# Designing a minibinder against a ferritin/DPS domain

The target is a ferritin/DPS domain-containing protein, and the binder is a helical miniprotein of 65 residues.

Target sequence: MSESGVDTSKKVAHELSKVLADSFTVYQKTHGYHWNVRGPNFRGLHLLLEEQYNEIWTSIDEIAERIRALDQFAPMGNGALGNLTSIKDGDPTLSAPDMLKDLVDGHETAIATLKAAAKVADEAGDLSTADLCTVRITAHEKHRWMLKASLSA

Starting binder: SESVYERMERAARRMAEEDGDEDAEFLLYMIQLMNRYGVSDRDLIEYLANGTNPAAKELSRLARQ

Co-folded model of the target and the binder:
């Protein structure tokens, strides 16, 4: 396939913009559930979710700056990010188990978006973006494992 | 002398590594996390006591010694 370098960079940046929006949404849901979780496992869940939202938060800057390195603007604002993400807002009234299941679903969606972005980046020869996506997939898979393990406890 | 956290981490690690106990692997992670956040010995013991799997019960028993 033969495309101009600018068109290729725009395609990769668009996929990363969806990744950024998903990452913000999972971050917000994880942080929000950290506030709202209740029940006998409160202490463990409160700390686990804090660990997770901090990790996700630090990744957001890396993703946005990669978009900028491709000479594209990173999306910003609740409206723009909300339109880009496939992940629904959280519900603060859910039980702790349902909050955890909701987060698992969010991570699964983010992983799928990251895999699609990695594929586009790889096809474009953008090894740095593909590597970033792979690193983020590993991190989200670990978060998902910990959330599932918390459901089994 | 060895702290409650040191004893719990050692026991959980042994169970995860020697027995292949996946529940102990998760509990090791949680013990380390709670230690990093400065959770009190009493709250750690209560957390372990609320667990229902055999690893949580054994760790809870050891923590009260």
């Amino acid at each position: 396939m033969s495309e101009s370098g600018v068109d290729t960079s725009k395609k990769v940046a668009h996929e990363l913009s969806k990744v950024l929006a998903d990452s913000f949404t999972v971050y917000q849901k994880t942080h929000g559930y950290h506030w709202n979780v209740r029940g006998p496992n409160f202490r463990g869940l409160h700390l686990l979710l804090e660990e997770q939202y901090n990790e996700i938060w630090t990744s957001i800057d890396e993703i946005a700056e990669r978009i900028r390195a491709l000479d594209q603007f990173a999306p910003m604002g609740n409206g723009a990010l909300g339109n880009l993400t496939s992940i629904k807002d959280g519900d603060p009234t859910l039980s702790a188990p349902d909050m955890l299941k909701d987060l698992v679903d969010g991570h699964e969606t983010a992983i799928a978006t990251l895999k699609a972005a990695a594929k586009v980046a790889d096809e474009a020869g953008d090894l740095s973006t593909a590597d970033l996506c792979t690193v983020r997939i590993t991190a989200h898979e670990k978060h998902r494992w910990m959330l599932k393990a918390s459901l089994s406890a | 002398s060895e702290s409650v956290y040191e004893r719990m981490e050692r026991a959980a690690r042994r169970m995860a590594e020697e027995d292949g106990d996946e529940d102990a692997e998760f509990l090791l992670y949680m013990i380390q996390l709670m230690n990093r956040y400065g959770v009190s010995d009493r709250d750690l013991i209560e957390y372990l006591a609320n667990g229902t799997n055999p690893a949580a019960k054994e760790l809870s028993r050891l923590a009260r010694q």

The site spans two largely helical stretches of the target. One runs from P40 to E51, where G44 and L47 lie between charged R43, E50 and E51. The other runs from W145 to the terminal A153 and is mostly nonpolar. The binder meets both mainly through its second helix.

All structures and binding outcomes here are computed, and none has been measured. Each step mutates the parent, meaning the best design so far, and is compared with it.

## Step 1: F26S, Y29A and Y37F

In the binder's second helix, F26 rests against target M146, A149 and S150, and Y29 against M146. Y37 contacts target L47 and E50 and hydrogen-bonds to E51.

Predicted binding is greatly reduced, and the parent stays. The variant cannot be placed reliably on the target. Losing two aromatic rings and a hydroxyl probably removes too much of the interface.

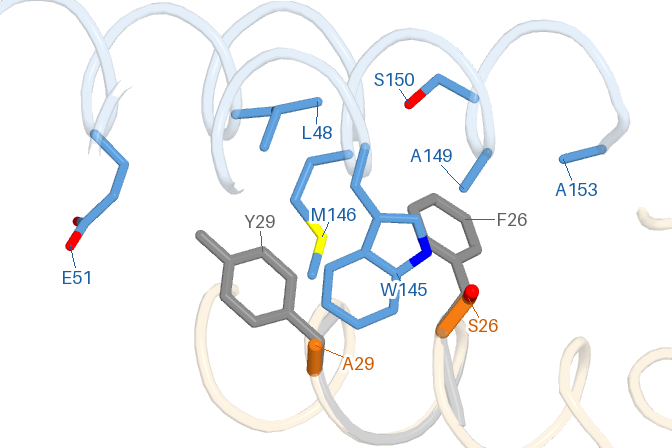
F26S and Y29A overlaid on the parent's pose near target M146, A149 and S150, with old side chains gray, new ones orange and target residues blue. Each close-up shows one of several predicted models, with close polar atoms joined by dashes; a bond that most other predictions lack is treated as absent in the text.

## Step 2: F26W and Y37R

The ring over target M146 and A149 grows, and the tyrosine beside target L47 and E51 becomes positively charged.

This variant ranks far lower and is dropped. No dependable binding mode emerges. Arginine seems suited to the nearby glutamates, so an oversized tryptophan is the likelier, though unproven, cause.

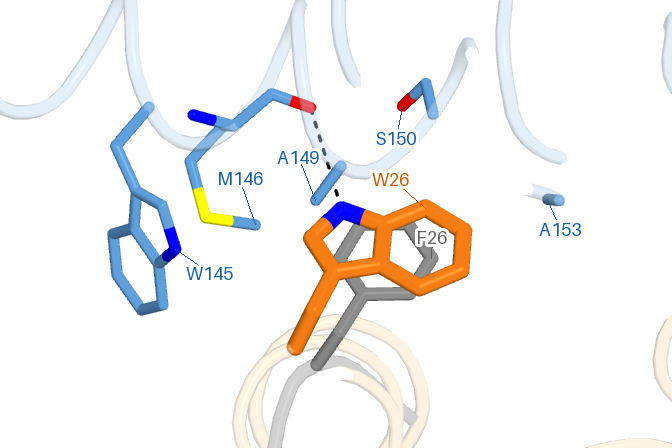
F26W beside target W145, M146, A149 and S150.

## Step 3: F26H, M30R and R36E

Along with F26, this step replaces M30, which covers target G44, and R36, which forms a salt bridge with target E51.

The mutations are predicted to destabilize the complex severely and are discarded. With the pose uncertain, chemistry offers only suspects: polar groups replace nonpolar packing, and an acid now faces an acid.

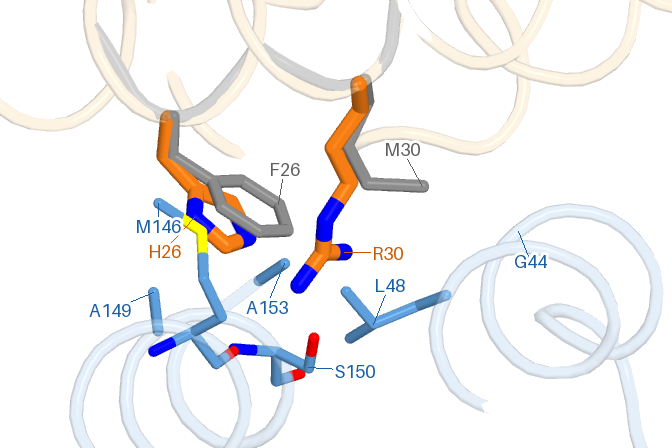
M30R and F26H overlaid on the parent's pose near target G44, L48, M146 and A149.

## Step 4: F26W, M34A and R36E

M34 lies against target R43, while F26 and R36 contact target M146 and E51, respectively.

Predicted affinity is much lower, so the parent stands. Again there is no trustworthy pose. Crowding at binder position 26 or lost packing at 34 could contribute, as could the charge reversal.

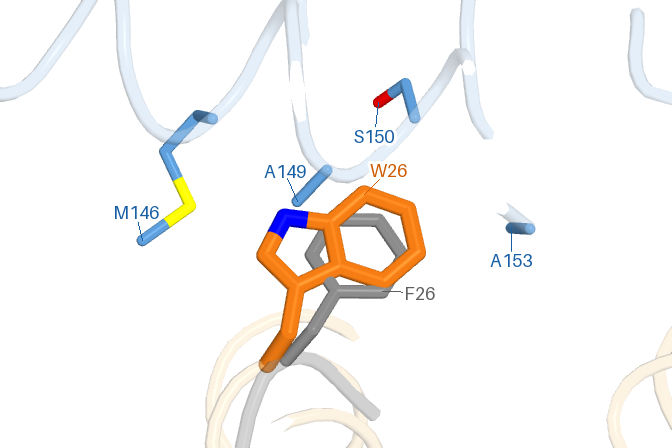
F26W overlaid on the parent's pose near target M146, A149 and S150.

## Step 5: L33A and Y37F

Binder L33 and Y37, one helical turn apart, both contact target L47 and E51.

The pair ranks far below the parent and is rejected. Its position on the target is unresolved. Alanine may leave a gap over target L47, and phenylalanine cannot hydrogen-bond to E51.

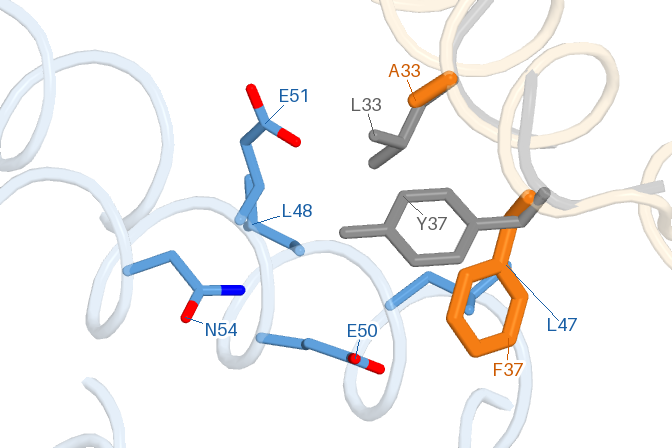
Y37F and L33A overlaid on the parent's pose near target L47, E50 and E51.

## Step 6: Y37N and D43W

Y37 gives up its ring beside target L47, E50 and E51. Binder D43, in the third helix, starts in a salt bridge with target R43.

Predicted binding is essentially unchanged, and the parent is retained. N37 still touches target L47, and W43 leans on target R43. Binder M34 loses its R43 contact, while binder T52 gains a hydrogen bond to the target S152 backbone. Gains and losses apparently balance.

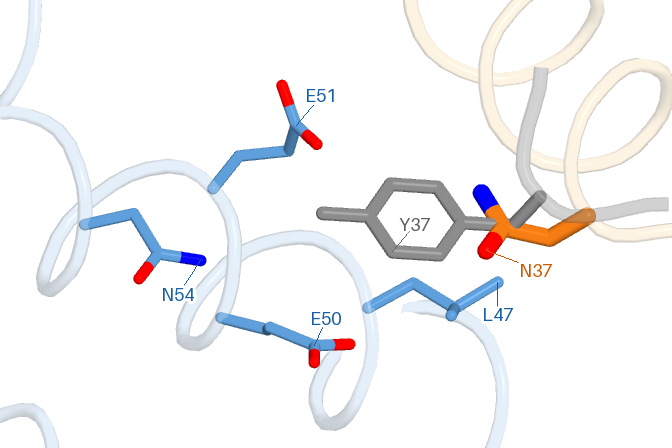
Y37N near target L47, E50 and E51.

## Step 7: M34F, Y37K and V39E

M34 and the loop residue V39 both touch target R43. Between them, Y37 donates its hydrogen bond to target E51.

Predicted binding is improved, and this variant becomes the parent. F34 spreads across target R43, G44 and L47. K37 keeps contact with L47 and forms salt bridges with E50 and E51, while E39 lies along R43 and L47 and pairs with R43's charge. Broader packing and matched charges probably help, though no mutation can be credited alone.

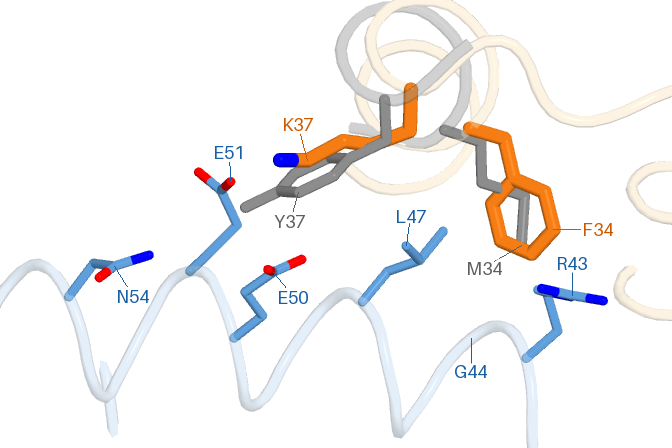
Y37K and M34F with target R43, G44, L47, E50 and E51.

## Step 8: D43I and N50S

In the binder's third helix, D43 pairs with target R43, and N50 hydrogen-bonds to the target P40 backbone.

The variant ranks lower and is set aside. I43 only grazes target R43, and S50 only brushes target A153. The lost backbone bond may matter more, since step 6 tolerates losing D43, albeit with tryptophan supplying packing.

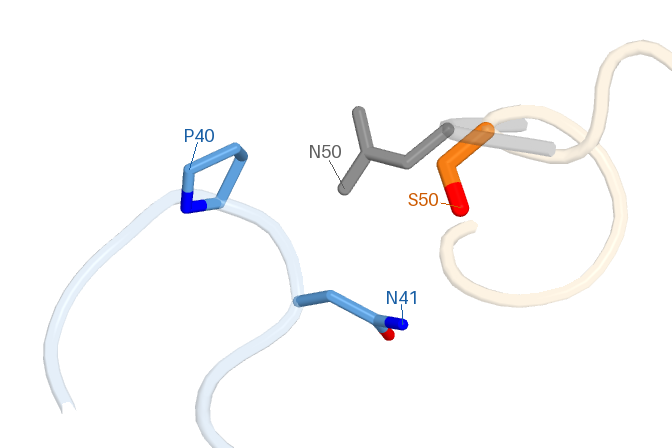
N50S near target P40 and N41.

## Step 9: D23M and N53S

D23, in the second helix, has no consistent target contact. The loop residue N53 makes only glancing contact with target S152 and A153.

Predicted affinity is much higher, and both mutations are carried forward. M23 settles against target A149, S152 and A153, and S53 hydrogen-bonds to the A153 backbone, partly through its own backbone. Binder E22 also gains packing and a hydrogen bond with target W145. Together, these contacts plausibly secure the target's C-terminal end.

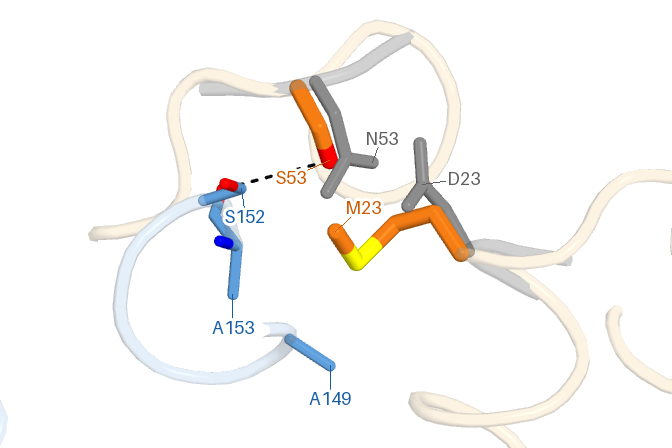
D23M and N53S around target A149, S152 and A153.

## Step 10: F26W and E39D

F26 now contacts target W145 as well as M146, A149 and S150. E39 touches target L47 and forms its salt bridge with R43.

Predicted binding falls sharply, leaving the parent in place. No credible pose is found, as with each earlier F26W variant. Tryptophan may be too bulky, although the shortened acid could also contribute.

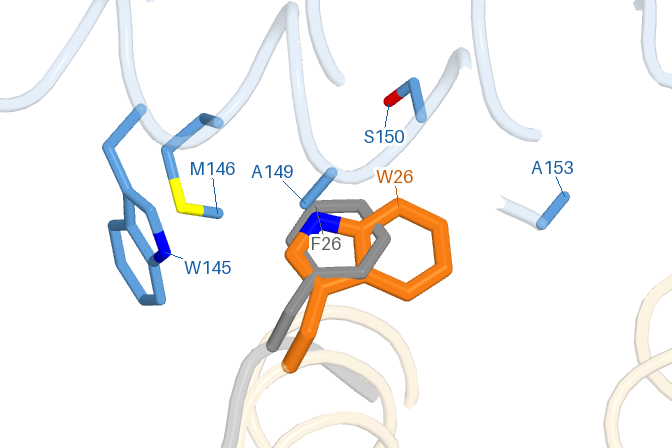
F26W near target W145, M146, A149 and S150.

## Step 11: Y29H and S53Y

Y29 rests on target M146, and S53 holds the target A153 backbone.

These mutations are predicted to destabilize the complex and are not kept. H29 retains the M146 contact and hydrogen-bonds to target E51, but binder K37 loses its bridge to that glutamate. Y53 makes no lasting contact, suggesting that a large ring fits poorly at the target's terminus.

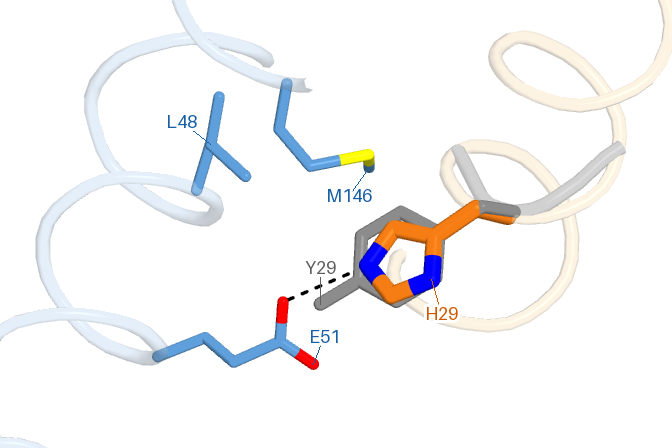
Y29H near target L48, E51 and M146.

## Step 12: E22K, M23S and Y47L

E22 binds target W145, M23 covers target A149, S152 and A153, and binder Y47, in the third helix, sits over target G44.

The variant ranks much lower, and the parent remains. K22 scarcely reaches W145, and S23 loses steady contact. The new leucine meets target N41, and binder N50 switches its hydrogen bond from P40 to N41. Binder F26 gains contact with target A153, but this seemingly cannot offset the losses nearby.

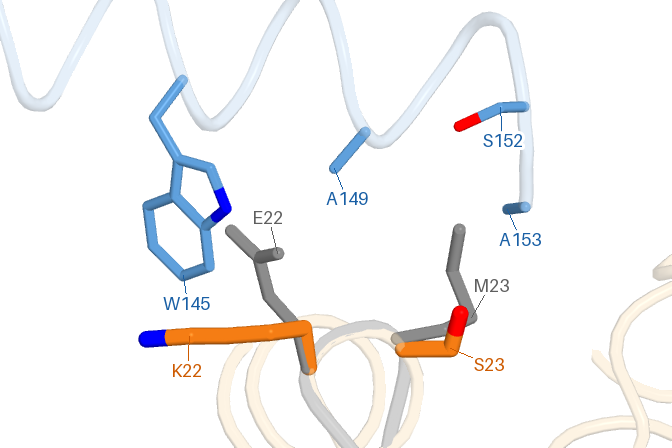
M23S and E22K beside target W145, A149, S152 and A153.

## Step 13: F26L and E39D

F26 spans target W145, M146, A149 and S150, while E39 reaches target R43 and L47.

Predicted affinity drops steeply, so neither mutation is adopted. L26 contacts only M146 and A149, and D39 keeps the salt bridge but loses its packing. Binder M23 also leaves target A149, and S53 loses its backbone-to-backbone bond. Both replacements may be too small. Still, a pose survives, unlike in step 10, which differs only by having tryptophan at 26.

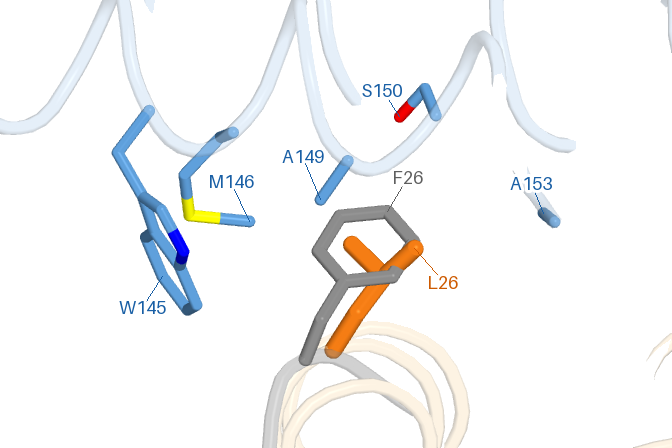
F26L against target W145, M146, A149 and S150.

## Step 14: Y29K, R36W and S53T

Y29 touches target M146, R36 pairs with target E51, and S53 hydrogen-bonds to target A153.

Predicted binding is strongly reduced, and the variant is dropped. K29 contacts target W145 and M146 but approaches target K142, which likely repels it. W36 hardly meets E51, and binder K37 loses its bridge there too. T53 touches A153 without serine's hydrogen bonds.

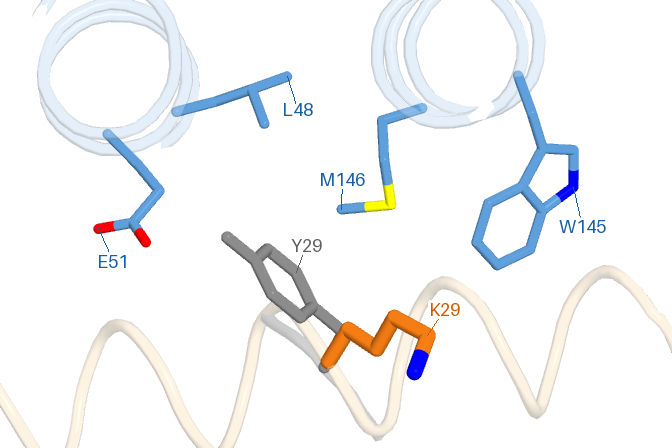
Y29K near target E51, W145 and M146.

## Step 15: F34W, N50A and G51E

F34 covers target R43, G44 and L47, and N50 both touches and hydrogen-bonds to target P40. Binder G51, in a loop, just skims target A153.

This combination ranks far below the parent, which stays. W34 covers the same residues, and the new glutamate contacts target A153, but A50 loses the hydrogen bond. Binder M23 leaves target A149, K37 loses its bridge to target E51, and T52 loses a backbone bond to A153. Such scattered losses suggest the binder has shifted.

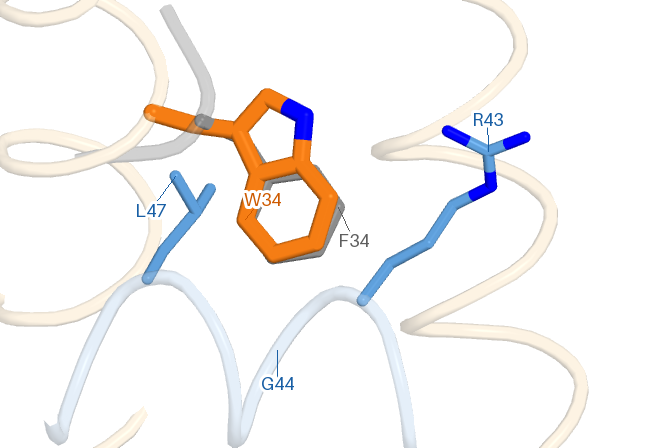
F34W over target R43, G44 and L47.

## Step 16: L33M and N50D

L33 lies against target L47 and E51, while N50 bonds to the target P40 backbone.

Predicted affinity is lower, so the parent is kept. M33 adds contact with target L48. D50 still touches P40 but loses the hydrogen bond, probably because aspartate cannot donate one to a carbonyl.

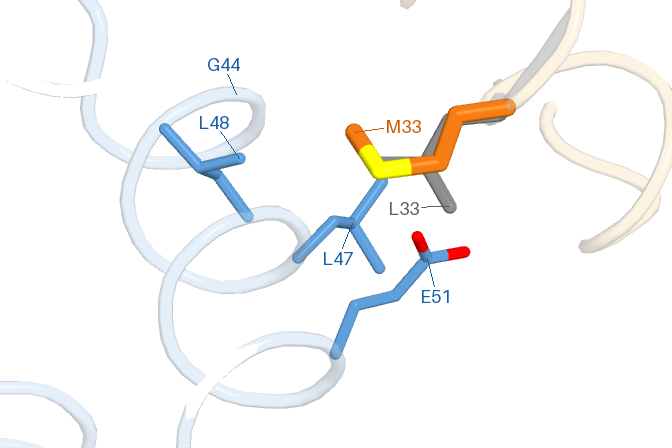
L33M near target L47, L48 and E51.

## Step 17: R36E and E39L

Binder R36 and E39 form salt bridges with target E51 and R43, respectively, and E39 also touches target L47.

Predicted binding is about the same, and the parent holds. E36 has no persistent contact, while L39 preserves packing against R43 and L47. Both bridges therefore seem dispensable in this setting, perhaps because binder K37 and D43 offer similar charges nearby.

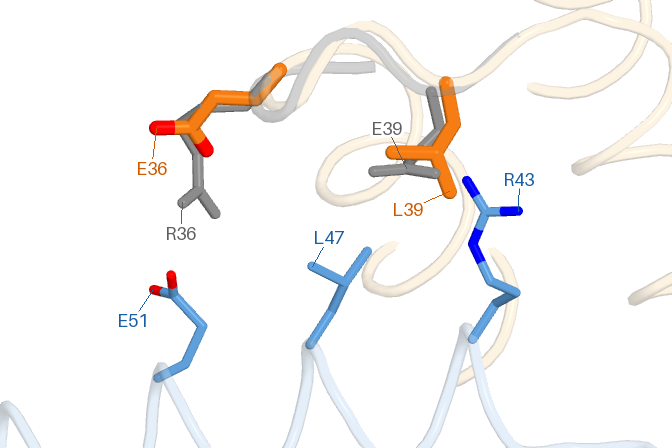
E39L and R36E near target R43, L47 and E51.

## What the target wants

The best design comes from step 9 and carries D23M, M34F, Y37K, V39E and N53S. It ranks far higher than the start, with a confidently predicted interface.

Final binder: SESVYERMERAARRMAEEDGDEMAEFLLYMIQLFNRKGESDRDLIEYLANGTSPAAKELSRLARQ

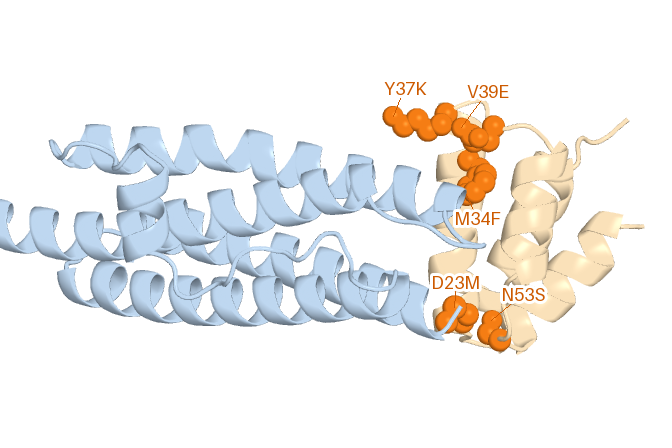
The final complex, with the target pale blue, the binder pale orange and side chains that differ from the start as orange spheres.

Every step combines mutations, so individual preferences are inferences. At the target's W145–A153 patch, the predictions favor phenylalanine at binder position 26, flanked by methionine at 23, tyrosine at 29 and glutamate at 22. Every variant replacing F26 ranks far lower.

Around target G44 and L47, they favor hydrophobic packing from binder M30, L33 and F34, with Y47 alongside. Lysine at binder 37 suits the neighboring glutamates. Position 39 appears to need enough reach to cover target R43 and L47, which glutamate and leucine both provide. The charges at 36 and 39 look negotiable.

At the edges, the predictions favor hydrogen bonds to the target backbone, from binder N50 to P40 and from T52 and S53 to A153. They argue against resizing F26, trimming the hydrophobic face, placing a positive charge near target K142, enlarging S53 or removing the side-chain amide at binder position 50.